# Side-chain choices in a nanobody against a Deinococcus glyoxalase-family protein

The starting design is a nanobody (VHH) set against a Deinococcus protein of the glyoxalase/bleomycin resistance protein/dioxygenase superfamily. All complexes here are computed models, and all binding outcomes are predictions, not measurements.

Target sequence: MNPPSELRLVLAASDFDAAVRLFRDGLGLHVVEGWNDPNGRGLVLDVGRATLELLDTPQARRIDAVESPGIASGPVRVALNVDDVEGVAARLAAHGATPLAPPVDTPWGHHNQRLVTPDDLHVTLFHPEVVLP

Starting binder: QLQLVESGGGLVQPGGSLRLSCEASGFLLRFFDMGWYRQAPGKQRELVAFITTGGSTKYADSVKGRFTISRDNAKNTVYLQMNSLRPEDTAIYYCAKMSLSPSPTSRDELYYWGKGTPVTVSS

Backbone model:
Amino acid sequence: MNPPSELRLVLAASDFDAAVRLFRDGLGLHVVEGWNDPNGRGLVLDVGRATLELLDTPQARRIDAVESPGIASGPVRVALNVDDVEGVAARLAAHGATPLAPPVDTPWGHHNQRLVTPDDLHVTLFHPEVVLP
Amino acid sequence: QLQLVESGGGLVQPGGSLRLSCEASGFLLRFFDMGWYRQAPGKQRELVAFITTGGSTKYADSVKGRFTISRDNAKNTVYLQMNSLRPEDTAIYYCAKMSLSPSPTSRDELYYWGKGTPVTVSS
């Protein structure tokens, strides 16, 4: 079992523009990718050894609805890119995490599973899936 | 301006080898999962090989053991080494960048595509 290849810290910002000014402009961070579409806004920033993903509230709730229907995350969530979503989820569950839903193939081309830790932190395990056009 | 520029295609005899390159500009490759896809005349575009940011790879069954995808993040380039080529490998080969956005409503919106490089395997 390989360790996660990416740590992404996900922030659901109630004032998205203020969060962008704080993190992107305040820290002078490089933009990896951003989007603004009907489902909401997001911005991924390079923070060196990790990425910071800012989401507006509509986008954060949409992702919750896909990964953990009926259960919203708090403002901070951790996303981990792993080779084996089911295998890692089983190990985390054996060590005290609770799966919130079965694994799901998301509309954005990932195989994901949402868990919650004993400290009420939501964790998304994700792995890119091959998607045919 | 985002660009993916494929090169290295051409005419090759069966059993031969080619190495395709995909040079990215306008973004840092290291943050994105990348793939090679191909399209033969009259057929739909299909996966050839896929590589994650972490270096994990996936291959179409038809190319396993013959093709190898790799990435060089320092050169902002993805490669496809194609060995033991067959006539059925004849196609236009496309490099693709997977979007990070969770918003796409169709699978075609998940990828940004290069212009393609043609590969012809014929005697």

Numbering runs sequentially along each chain and follows no antibody scheme.

In the binder's CDR1, R30 forms a salt bridge with target D46, while F31 and F32 lie against target V32. CDR2 and nearby framework residues meet the target's C-terminal tail around P128 to V131. In CDR3, K97, S99 and L100 converge on target E33, and S101, P102 and S103 continue across target W35, D37 and Q59.

Each variant is built on and compared with the reference, meaning the best design so far.

## CDR3 along the target's strands and tail

With K58L+L100F+S101F in place, the target is predicted to be engaged far worse than by the reference. Beforehand, binder K58 touches target V130, L100 rests on target E33 and V44, and S101 meets target W35. The variant has no reliable modelled placement, so the loss cannot be traced to one swap.

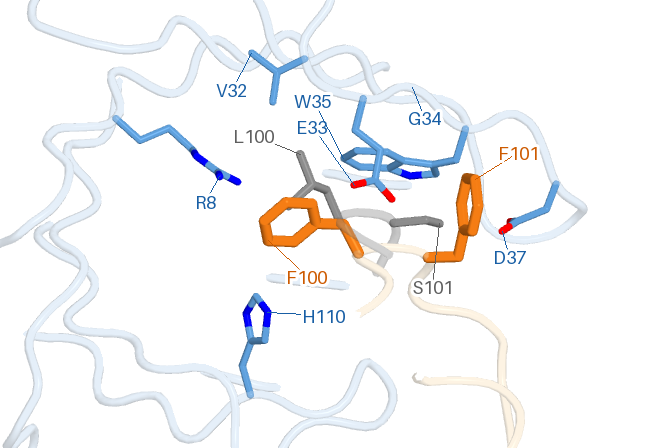
Binder swaps L100F+S101F, with old side chains in gray, new ones in orange, and target residues including E33, W35 and D37 in blue. Here and below, any dashes link polar atoms that lie close in one sampled model; the discussion ignores those that don't recur across predictions.

The S103Q variant is predicted to engage the target about as strongly as the reference. Serine hydrogen-bonds to target D37 and Q59 and also contacts target N39. Glutamine keeps the Q59 bond and leans on D37, so its extra length brings no evident benefit. Serine stays.

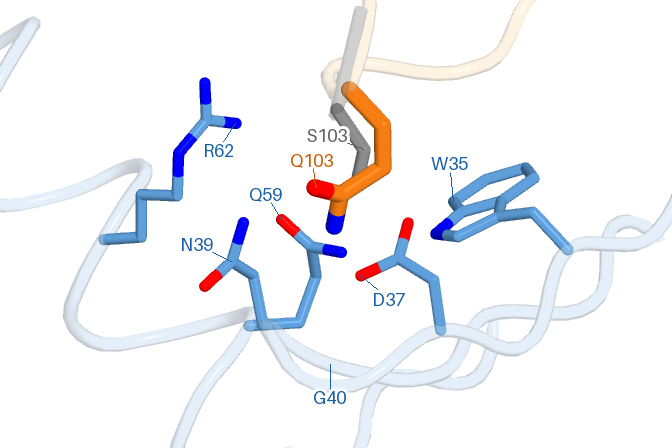
Binder swap S103Q beside target D37, N39, Q59 and R62.

Once L28P+M98R+L100Y is in the sequence, affinity is expected to be far lower. In the reference, binder L28 grazes target H30, M98 rests on target G109, and L100 sits against target E33 and V44. The variant cannot be positioned with confidence, so contacts do not explain the drop.

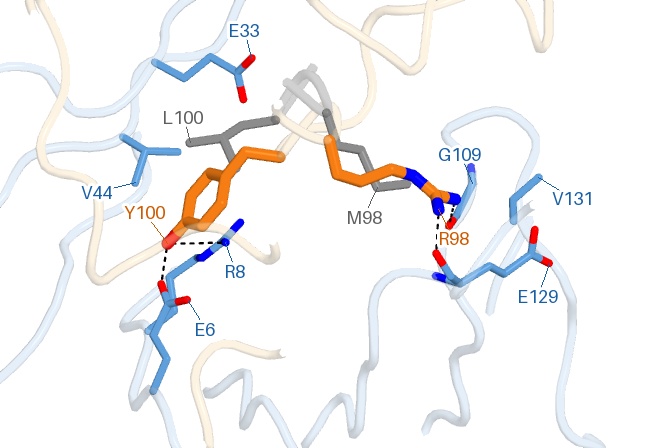
Binder swaps M98R+L100Y with target E33, V44, G109 and E129.

The S99D variant is expected to show far weaker binding than the reference. Binder S99 hydrogen-bonds to target E33. No dependable arrangement emerges for the variant, but a reasonable inference is that aspartate replaces this bond with repulsion between negative charges.

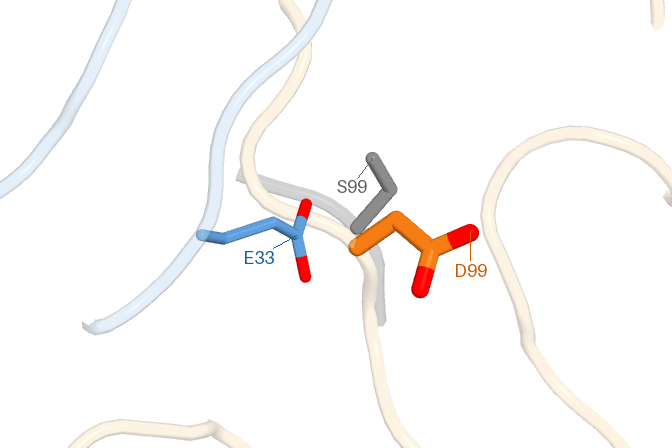
Binder swap S99D next to target E33.

Now M98R versus the reference: the variant is predicted to bind tighter. Methionine only rests against target G109, whereas arginine hydrogen-bonds to the backbone of target G109 and E129. Binder F50 also gains contact with E129. Arginine's long reach and hydrogen-bond donors plausibly suit the backbone carbonyls of these loops. This variant becomes the reference.

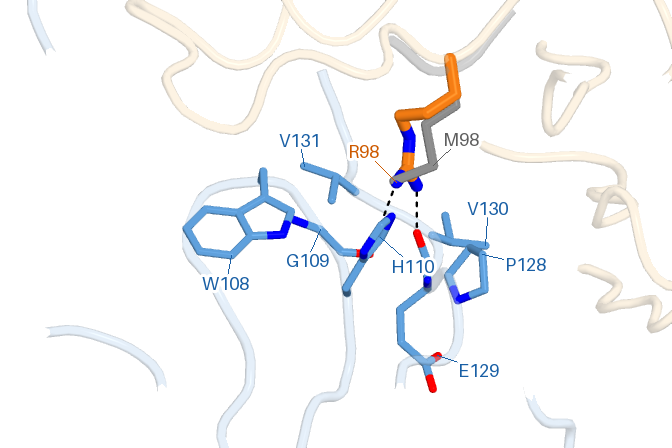
Binder swap M98R among target W108, G109, P128 and E129.

With L100I in place, modelled binding is worse than for the reference. Isoleucine retains leucine's contacts with target E33 and V44, adding target V32 and a backbone hydrogen bond to target R8. Elsewhere some contacts appear, but binder D33 and T52 lose target P128, and binder F50 loses target E129. Branching nearer the backbone may shift how the nanobody sits.

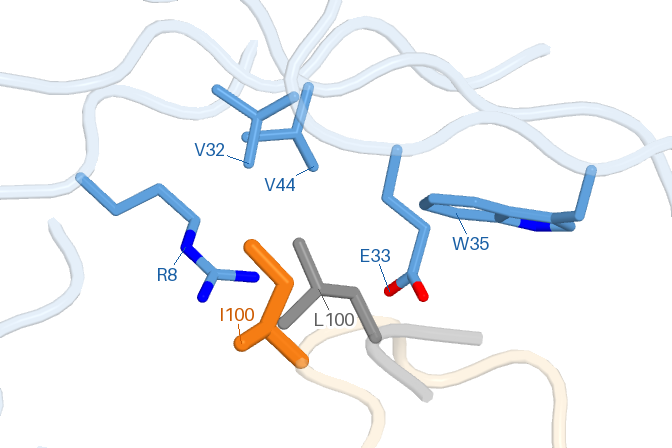
Binder swap L100I with target R8, V32, E33 and V44.

The S103N variant is predicted to engage the target more strongly than the reference. In the current model, serine touches target D37 and N39 but hydrogen-bonds only to target Q59. Asparagine bonds to target D37, Q59 and R62. Its amide can both donate and accept, apparently at a reach that suits this polar patch better than the longer glutamine's. S103N is carried forward with M98R.

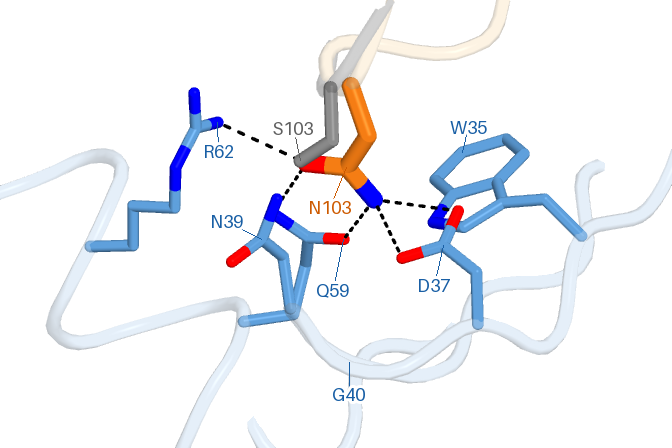
Binder swap S103N amid target D37, N39, Q59 and R62.

Once L100P is in the sequence, computed affinity is far lower. The backbone of binder L100 hydrogen-bonds to target E33. Proline lacks an amide hydrogen and restricts the backbone, so it may disrupt that pairing, although there is no trustworthy model of the variant to confirm this.

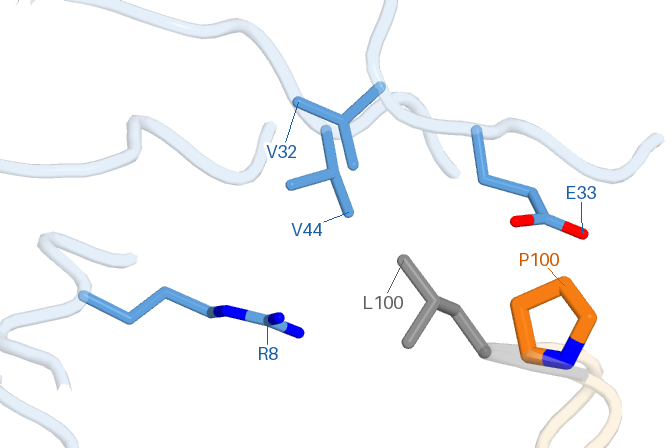
Binder swap L100P near target R8, V32, E33 and V44.

## The CDR3 tip and the surrounding contacts

The K58R+S101K+P102D variant is expected to bind far more weakly than the reference. Binder R58 and K101 gain salt bridges to target E129 and D37, respectively. However, proline's packing against target W35 is gone, and binder D102 sits close to negatively charged target E53. Repulsion and lost loop rigidity may outweigh the new bridges, though no swap is isolated here.

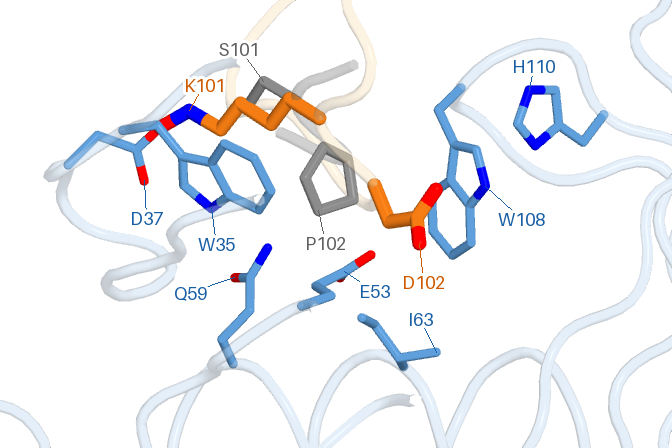
Binder swaps S101K+P102D with target W35, D37, E53 and W108.

Next, Y111F versus the reference: the two are predicted to bind about the same. Tyrosine hydrogen-bonds to the backbone of target V131, while phenylalanine makes no consistent contact. That bond seems to contribute little, perhaps because water can replace it. Tyrosine stays.

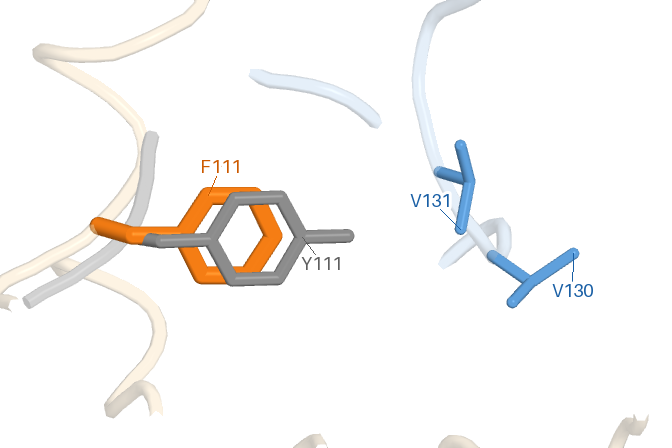
Binder swap Y111F beside target V130 and V131.

With F31D+K97N+L100F in place, predicted engagement is far worse than for the reference. The swaps remove a ring lying on target V32, D46 and T51, remove a lysine paired with target E33, and enlarge the leucine on target V44. Aspartate could repel D46, but the variant's placement is too uncertain to assign a cause.

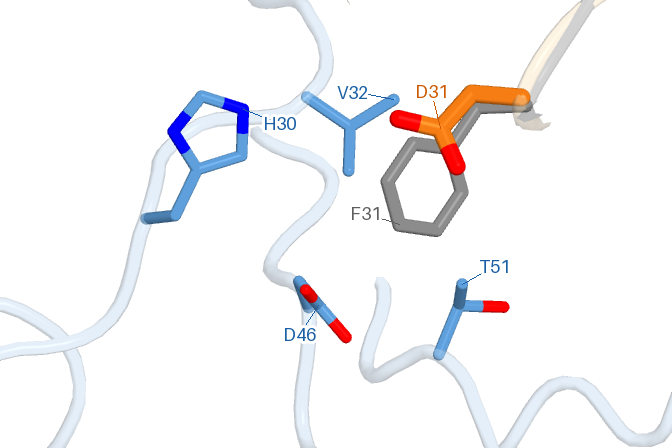
Binder swap F31D, overlaid on the earlier design's pose, with target H30, V32, D46 and T51.

The variant with L100F alone is predicted to engage the target less strongly than the reference. Phenylalanine keeps leucine's contacts and also reaches target R8, V32 and W35, while binder R45 loses target P133. Touching more residues need not mean fitting better: taken with isoleucine and proline, this suggests a site suited to leucine's particular shape.

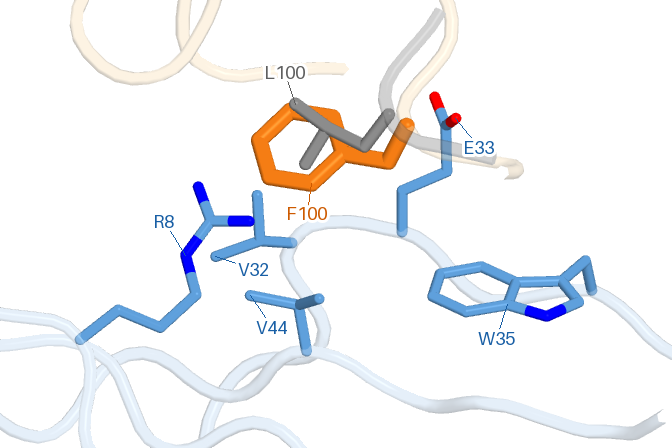
Binder swap L100F among target R8, V32, E33, W35 and V44.

Once F31Y+K97R+L110Y is in the sequence, affinity is expected to be far lower. Binder Y31 keeps the old ring's packing and adds a hydrogen bond to target D46, and binder R97 preserves the salt bridge to target E33. Binder Y110 trades contact with target W108 for a bond to the backbone of target P107. These modest changes do not explain so large a loss.

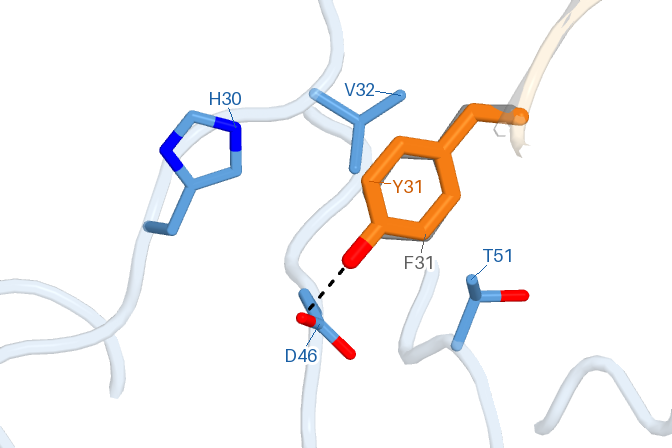
Binder swap F31Y with target H30, V32, D46 and T51.

## CDR3 around target W35, D37 and L132

The S101W+R107P+D108E variant is expected to show stronger binding than the reference. Serine touches only target W35, whereas tryptophan also lies against target D37 and hydrogen-bonds to it. Binder position 107 gives up a bond to the backbone of target L132 and instead nestles against target V131 and L132. Binder position 108 moves from grazing target P133 to touching L132, which binder Y37 and Y111 now meet too.

The gain could come from the indole's combination of broad surface and donor group, from the repacked tail, or from both. All three swaps enter the reference.

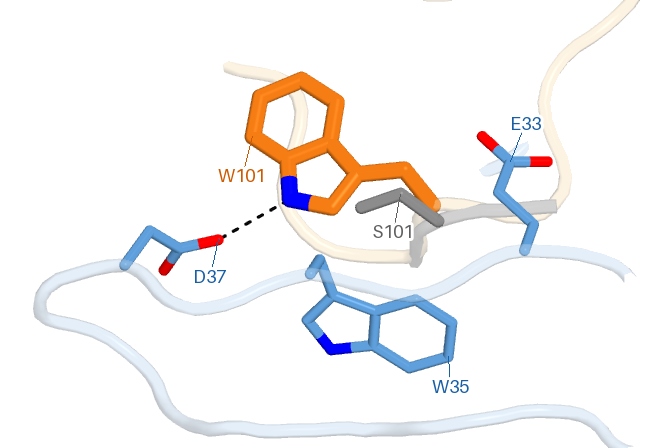
Binder swap S101W beside target E33, W35 and D37.

Now N103S versus the reference: the variant is predicted to bind more weakly. Serine keeps the hydrogen bond to target Q59 but loses those to target D37 and R62. Binder P102 and L110 pick up contacts, apparently without making up the difference. Asparagine stays, having been favored over serine in two backgrounds.

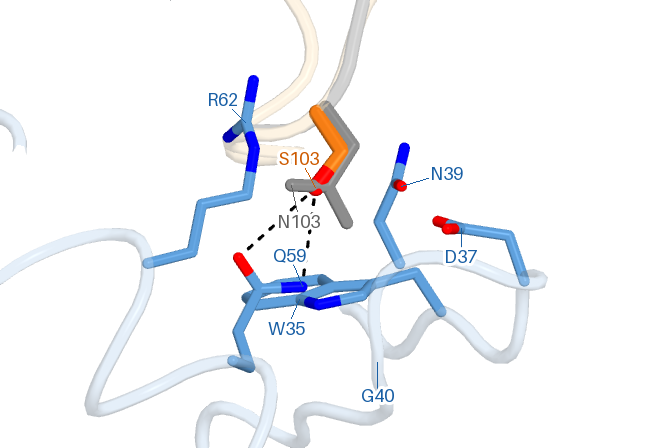
Binder swap N103S with target D37, N39, Q59 and R62.

## The interface as a whole

The best design of the series carries M98R+S101W+S103N+R107P+D108E. It is predicted to bind far better than the start, and its interface is modelled with confidence.

Final binder: QLQLVESGGGLVQPGGSLRLSCEASGFLLRFFDMGWYRQAPGKQRELVAFITTGGSTKYADSVKGRFTISRDNAKNTVYLQMNSLRPEDTAIYYCAKRSLWPNPTSPEELYYWGKGTPVTVSS

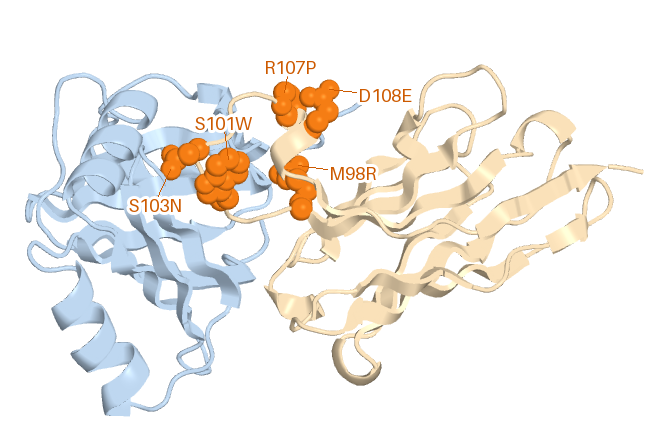
The whole final complex, with the target in pale blue, the binder in pale orange, and side chains that differ from the start as orange spheres.

The predictions favor an interface carried by binder positions 98 to 103. They prefer arginine at 98, reaching the backbone of target G109 and E129, serine at 99, bonding to target E33, and leucine at 100, against target E33 and V44. At 103 they prefer asparagine, whose short amide fits among target D37, Q59 and R62. Single swaps support each of these choices.

Support is less direct for binder W101 and P102 on target W35, binder P107 and E108 along the target's tail, and binder F31 on target V32, since these positions change only in combination with others.

The predictions argue against an acid at binder position 99 and against isoleucine, phenylalanine or proline at 100. More tentatively, they disfavor acids at binder positions 31 and 102, which also face target carboxylates. Overall, they favor side chains of well-matched size and shape that offer hydrogen-bond donors to this target's acids and exposed backbone.